Student: An asparagine in a loop of the target draws hydrogen bonds from our antibody's heavy chain while the light chain rests against it. The target is an MpsC domain-containing protein from Bacillales.

Its sequence: MDQSFKKKLSILYNEINKEMFNVGVQSQKIYTIENQALIYAKINRLPVFNMLGEERKELLLSLESAVASSFKNLLKERIEATFNMPVTAVFKDYDPGTGYICTVISFDKTLTK

The starting antibody Fv: VH: EVQLQQSGAELVKPGASVKLSCTASGFTFTDLSIHWVKQRPEKGLEWIGRILPYNGDTKYDPKFQDKATITADTSSNTAYLQLSSLTSEDTAVYYCAGILTVDNIYWGQGTTLTVSS VL: DIQMTQSPASLSASVGETVTITCRASGNINGLVAWYQQKQGKSPQLLVYNAKNLVDGVPSRFSGSGSGTQYSLKINSLQPEDFGSYYCQHMSLSLRTFGGGTKLEIK

Co-folded model of the target and the binder:
Amino acid sequence: MDQSFKKKLSILYNEINKEMFNVGVQSQKIYTIENQALIYAKINRLPVFNMLGEERKELLLSLESAVASSFKNLLKERIEATFNMPVTAVFKDYDPGTGYICTVISFDKTLTK
Amino acid sequence: EVQLQQSGAELVKPGASVKLSCTASGFTFTDLSIHWVKQRPEKGLEWIGRILPYNGDTKYDPKFQDKATITADTSSNTAYLQLSSLTSEDTAVYYCAGILTVDNIYWGQGTTLTVSS
Amino acid sequence: DIQMTQSPASLSASVGETVTITCRASGNINGLVAWYQQKQGKSPQLLVYNAKNLVDGVPSRFSGSGSGTQYSLKINSLQPEDFGSYYCQHMSLSLRTFGGGTKLEIK
């Protein structure tokens, strides 16, 4: 995969963030390693997540899990439609202390060939 | 430019099987997803399924799971649709379509299949 | 499985009118909708992808819109060459279900 793949993926990733969170990412970098694409992005956390107290922590964790699941499903479908390649896995983790998200997308073939 | 050439019209008897072909030229066949679409006379389009030639992966609409088999031969740049246990409900025009990118869809000319006693 | 319910099934309109065709998905498809035009005896032609993006060469009088489960194709200032059938389709690599189609007759 060439620079066109990374550019299309970055646009697609940013569009999904706008659709789900009404705002895109602050920054992002995309790396490709064999059959993996890694997106390292800084996001704008929704203020509502900061407003929930510790007494609501269990509800917050459930909500964040559901949002992450929906994001991963949408990302997988959009990537598959755009690139004609099955996505075999999506991994996503968020560091609230820094606002960074790491997303890894696995494909069934090498991206650079 | 990508071109999809489909095999000619078929007239077959109920209970038989038929194998329709779709040959791609002008682009690398393994970059396409190849889709088959049914259209009965005066009816709408029905998606049958698709194959990814580079790995052989197939997906089918559940309605066609037991009716259709899609294969591809990368050495001849040809995809096939096999239909089994034919009935009059299988009388239709069958299209192949090659999707290169989300905005690049190439259609074959269609193959008319008539199932008649 | 996603089902696509398209309406109306048929539509008559005069040249110069504006028409709207709608497509409802049985679940959220997140903008993954294609729209096709099919002239009698011809293969379908892609007009719109990702709900609202016009394919190069499609006249600007065509536009797509919608989100979630509700999507529309709008044709402004209808021309004689616009008659034919129109289809929506879910743009999944796993299942590309078509809507039932809309036959557009121009009078």

Tutor: That residue is Asn84. Every structure and effect here is computed, not measured. Numbering is sequential along each chain, and residues not marked heavy or light are the target's. Each step edits the best design so far, called the reference.

Student: Light Leu32 lies against Glu77 and Arg78, and light Met91 grazes Ala81. Can editing light Leu32 to Tyr and light Met91 to Leu be regarded as beneficial?

Tutor: No, it is predicted to be highly detrimental. No reliable pose emerges. Tyrosine may be too bulky beside that helix, but either edit could be responsible.

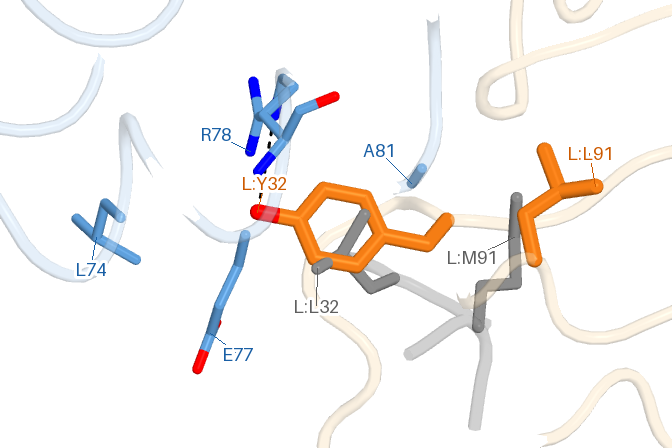
Light Leu32 to Tyr and light Met91 to Leu, with old side chains gray, new ones orange, and target Leu74, Glu77, Arg78 and Ala81 blue. Throughout, dashed lines are the polar contacts of just the one model drawn; a bond that most other predictions lack is treated as absent in the text.

Student: Heavy Val102 skims Ala81 and Thr82, while heavy Asp103 has no lasting contact. Would dropping heavy Val102 to Ala with heavy Asp103 to Glu mean missing a better binder?

Tutor: No, predicted binding is about the same. The alanine's backbone hydrogen-bonds to that of Thr82 and the glutamate forms a salt bridge with Lys8, yet these contacts bring no clear gain.

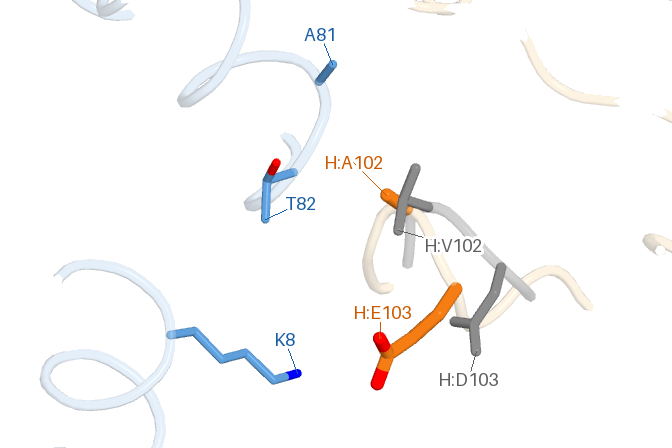
Heavy Val102 to Ala and heavy Asp103 to Glu, with Lys8, Ala81 and Thr82.

Student: Heavy Asn55 hydrogen-bonds to Asp108. Does heavy Asn55 to Asp, with light Met91 to Trp beside Ala81, compromise recognition?

Tutor: Yes, modelled recognition is compromised. Tryptophan settles against Ala81, but the aspartate loses Asp108, and heavy Leu52 and heavy Tyr54 lose their packing. Repulsion between the aspartates may push heavy CDR2 away.

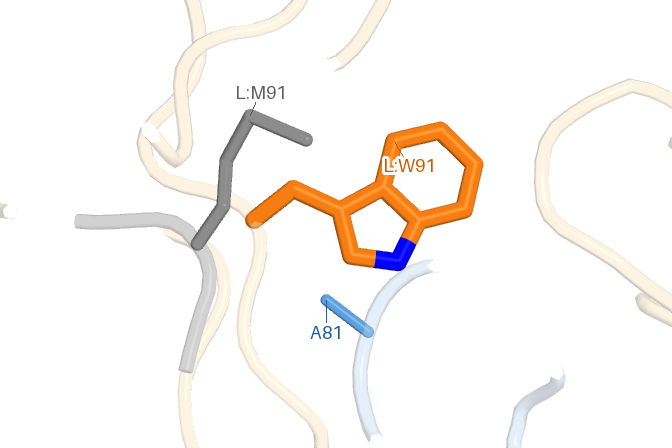
Light Met91 to Trp, with Ala81.

Student: Heavy Tyr54 hydrogen-bonds to Asp108 and leans on it and Lys109. Take heavy Tyr54 to Arg, with light Leu32 to Glu beside Glu77 and Arg78. Is the effect on affinity positive, negative or null?

Tutor: Negative, in the prediction. The arginine pairs with Asp108 and the glutamate with Arg78, but each also meets a like charge, Lys109 and Glu77 respectively. That probably offsets the salt bridges.

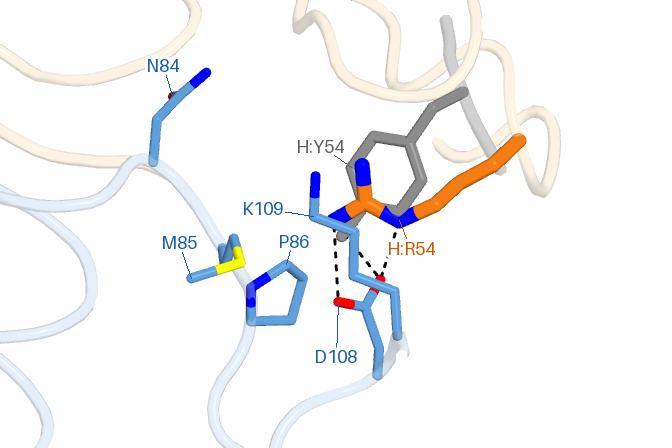
Heavy Tyr54 to Arg, with Pro86, Asp108 and Lys109.

Student: Heavy Ser33 hydrogen-bonds to Asn84. Does the antibody bind better with heavy Ser33 to Tyr and heavy Tyr54 to Leu?

Tutor: No, it is expected to bind about the same. The new tyrosine rests on Asn84, while the leucine loses touch with the target. The pose shifts, and fresh heavy CDR3 contacts with Met1 and Lys8 may compensate.

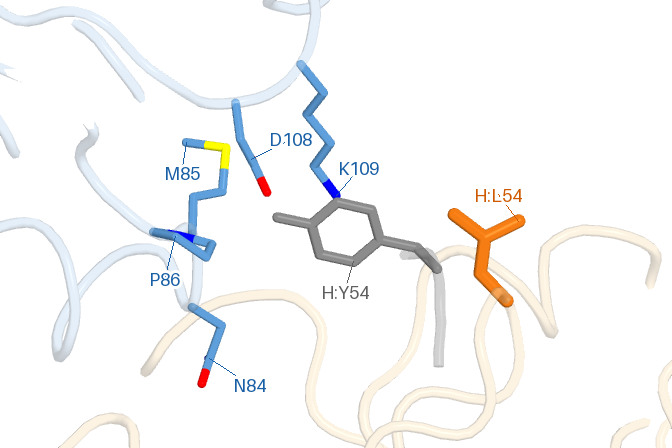
Heavy Tyr54 to Leu, with Asn84, Asp108 and Lys109.

Student: Is it beneficial to edit heavy Tyr54 to Lys, beside Asp108, and heavy Val102 to Leu, beside Ala81 and Thr82?

Tutor: No, the computed effect is detrimental. Leucine fits more closely against Ala81 and Thr82, but lysine finds no stable partner, and heavy Leu100 loses its backbone bond to Asn84. Losing the ring's contacts plausibly outweighs the added packing.

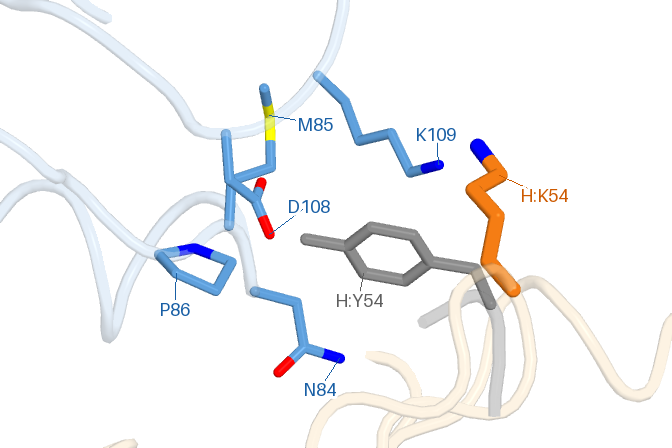
Heavy Tyr54 to Lys, with Asn84, Asp108 and Lys109.

Student: Light Leu93 nestles among Glu80, Asn84, Met85 and Pro86. Would I miss a better binder by dropping light Leu93 to Asp with light Leu32 to Phe, over Glu77 and Arg78?

Tutor: No, drop them; predicted binding declines sharply, leaving no trustworthy pose. Burying a carboxylate near Glu80 could be costly, as could an aromatic ring at light position 32.

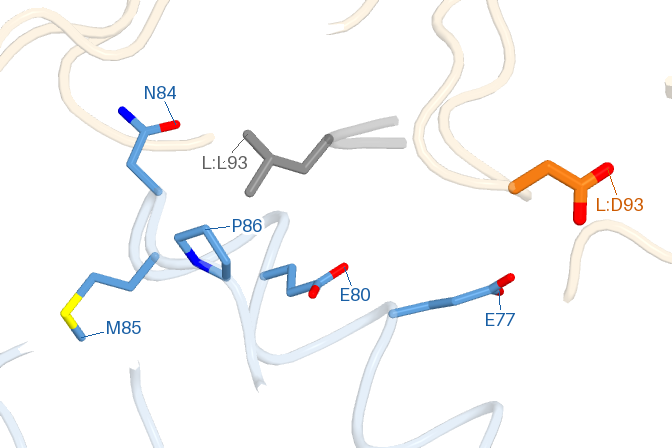
Light Leu93 to Asp, laid onto the reference pose, with Glu80, Asn84, Met85 and Pro86.

Student: Light Ser94 makes no regular contact. Does light Ser94 to Val compromise recognition, alongside heavy Asn55 to Leu, which replaces a partner of Asp108?

Tutor: No, modelled recognition is essentially unaffected. The valine stays clear, and the leucine lies against Pro86 and Asp108, perhaps trading hydrogen bonding for packing.

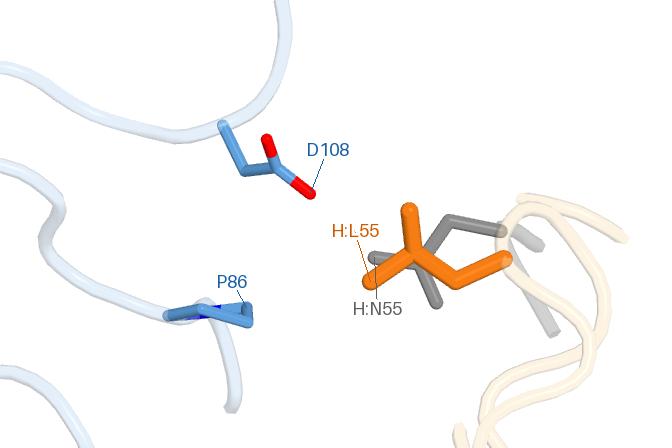
Heavy Asn55 to Leu, with Pro86 and Asp108.

Student: Heavy Ile99 holds Asn84 through its backbone. Is the effect of heavy Ile99 to Ser, with light Ser94 to Lys, positive, negative or null?

Tutor: Positive for predicted affinity, so both edits enter the reference. Serine keeps the backbone bond and adds a side-chain hydrogen bond to Asn84, while lysine only brushes Glu80. A small hydroxyl meeting the amide seems the likelier cause, though neither edit is tested alone.

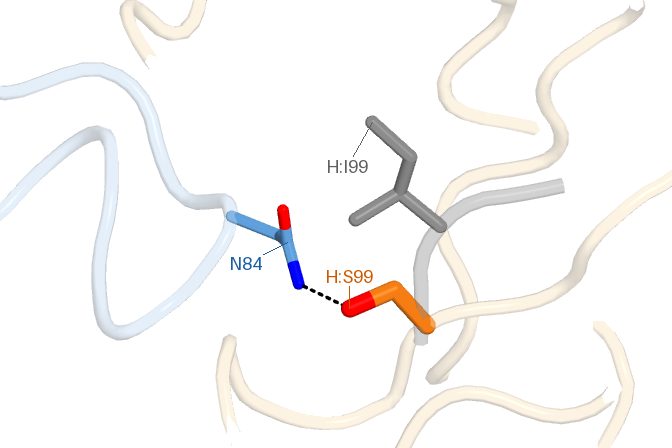
Heavy Ile99 to Ser, with Asn84.

Student: In this reference, heavy Asp103 forms a salt bridge with Lys8, and light Asn53 just reaches Glu15. Is binding better with heavy Asp103 to Ser and light Asn53 to Trp?

Tutor: No, it is predicted to be worse. Serine gives up the salt bridge, and tryptophan still hardly meets Glu15, so it apparently offers nothing in return.

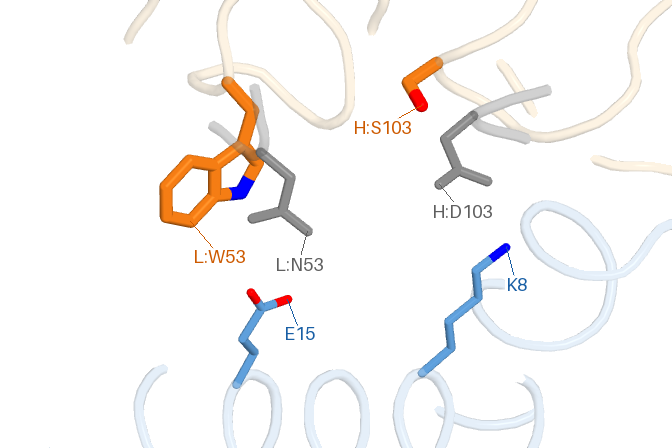
Light Asn53 to Trp and heavy Asp103 to Ser, with Lys8 and Glu15.

Student: Can light Asn53 to His, near Glu15, and light Leu93 to Phe, in the patch around Met85, be considered beneficial?

Tutor: Yes, predicted engagement improves, and both are carried forward. Histidine rests on Glu15 and hydrogen-bonds to it. Phenylalanine keeps leucine's neighbours and may fill the space more fully. Heavy Thr101 also gains Phe83 and light Arg96 bonds to the Ala81 backbone, though heavy Ser33 loses its bond to Asn84. The credit cannot be divided between the edits.

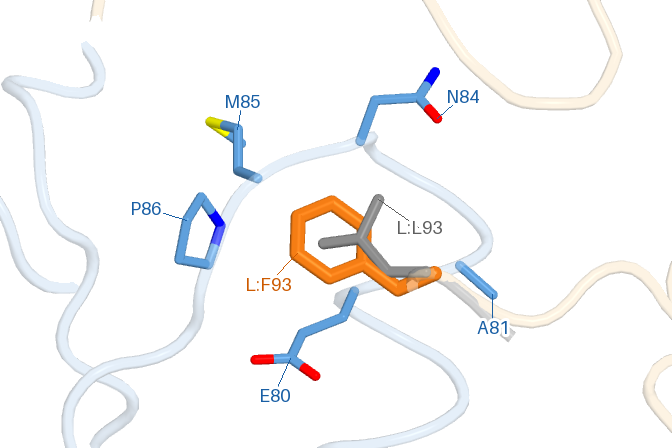
Light Leu93 to Phe, with Glu80, Ala81, Asn84, Met85 and Pro86.

Student: Heavy Val102 now sits against Thr82, bonded backbone to backbone, and light Val55 has no stable contact. Do heavy Val102 to Ala and light Val55 to Ala compromise recognition?

Tutor: No, computed recognition is about the same. The heavy-chain alanine keeps those Thr82 contacts, suggesting that the backbone matters more than the side chain there.

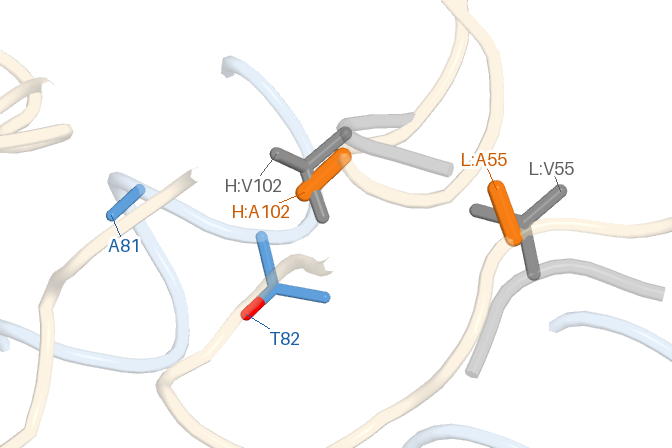
Heavy Val102 to Ala and light Val55 to Ala, with Ala81 and Thr82.

Student: Heavy Tyr54 still covers Asp108 and Lys109, and light Phe93 the Met85 patch. Which way does affinity move with heavy Tyr54 to Ile and light Phe93 to Tyr?

Tutor: The predicted effect is negative. The new tyrosine keeps the same neighbours, but isoleucine merely grazes Lys109, heavy Leu52 leaves Pro86, and heavy Asn55 releases Asp108. That points to a loosened heavy CDR2, without clearing the added hydroxyl.

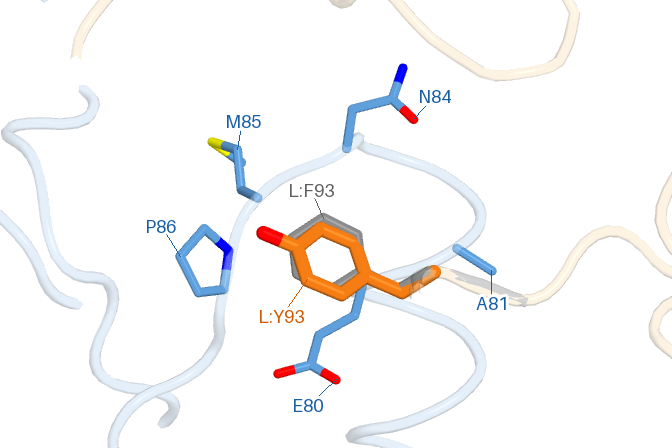
Light Phe93 to Tyr, with Glu80, Asn84, Met85 and Pro86.

Student: Neither heavy Pro53 nor light Val55 touches the target consistently. Would discarding heavy Pro53 to Val with light Val55 to Ala cost me a better binder?

Tutor: No, expected binding is about the same, probably because neither replacement engages the target either.

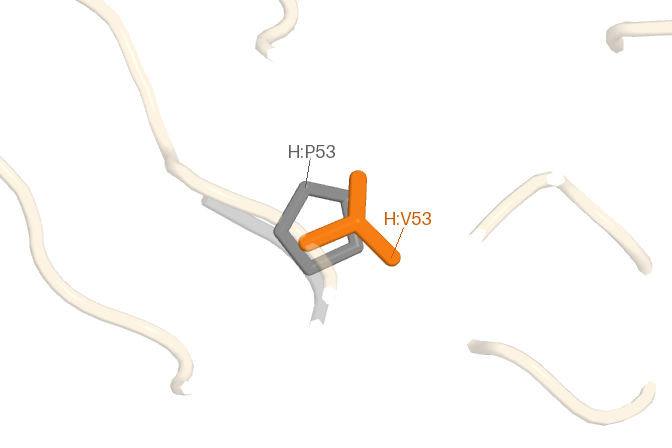
Heavy Pro53 to Val, with no target residue near enough to draw.

Student: Light His53 holds Glu15, and light Phe93 fills the Met85 patch. Does the antibody bind better with light His53 to Ser and light Phe93 to Leu?

Tutor: No, predicted binding is worse. Serine loses Glu15. Leucine keeps the patch, but contacts elsewhere with Ala81, Thr82 and Phe83 disappear. This supports histidine and phenylalanine as a pair, without separating them.

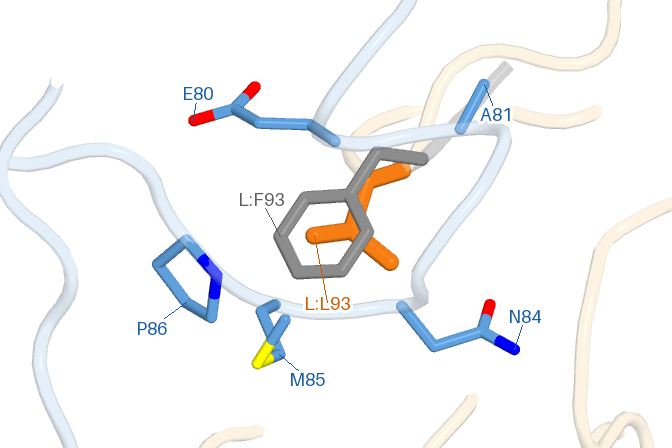
Light Phe93 to Leu, with Glu80, Ala81, Asn84, Met85 and Pro86.

Student: Which design comes out best?

Tutor: The one carrying heavy Ile99 to Ser, light Ser94 to Lys, light Asn53 to His and light Leu93 to Phe. It is predicted to bind far better than the start.

Its sequence: VH: EVQLQQSGAELVKPGASVKLSCTASGFTFTDLSIHWVKQRPEKGLEWIGRILPYNGDTKYDPKFQDKATITADTSSNTAYLQLSSLTSEDTAVYYCAGSLTVDNIYWGQGTTLTVSS VL: DIQMTQSPASLSASVGETVTITCRASGNINGLVAWYQQKQGKSPQLLVYNAKHLVDGVPSRFSGSGSGTQYSLKINSLQPEDFGSYYCQHMSFKLRTFGGGTKLEIK

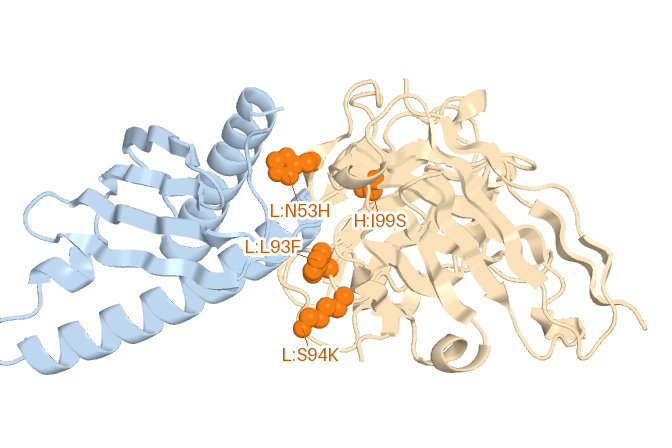
The final complex, with the target pale blue, the antibody pale orange and the changed side chains as orange spheres.

Student: So what does this target want from a binder?

Tutor: The predictions favor hydrogen bonds around Asn84, from a small polar heavy Ser99, the heavy Leu100 backbone and light Arg96, with hydrophobic light Phe93 alongside. Further out, they favor light His53 on Glu15, an acid at heavy position 103 facing Lys8, and the ring of heavy Tyr54 across Asp108 and Lys109. Heavy position 102 tolerates alanine.

Because the edits come in pairs, the warnings are inferences. The predictions disfavor aromatics at light position 32, aspartate at light position 93 or heavy position 55, and charges at heavy position 54 or light position 32, where the target sets positive and negative residues side by side.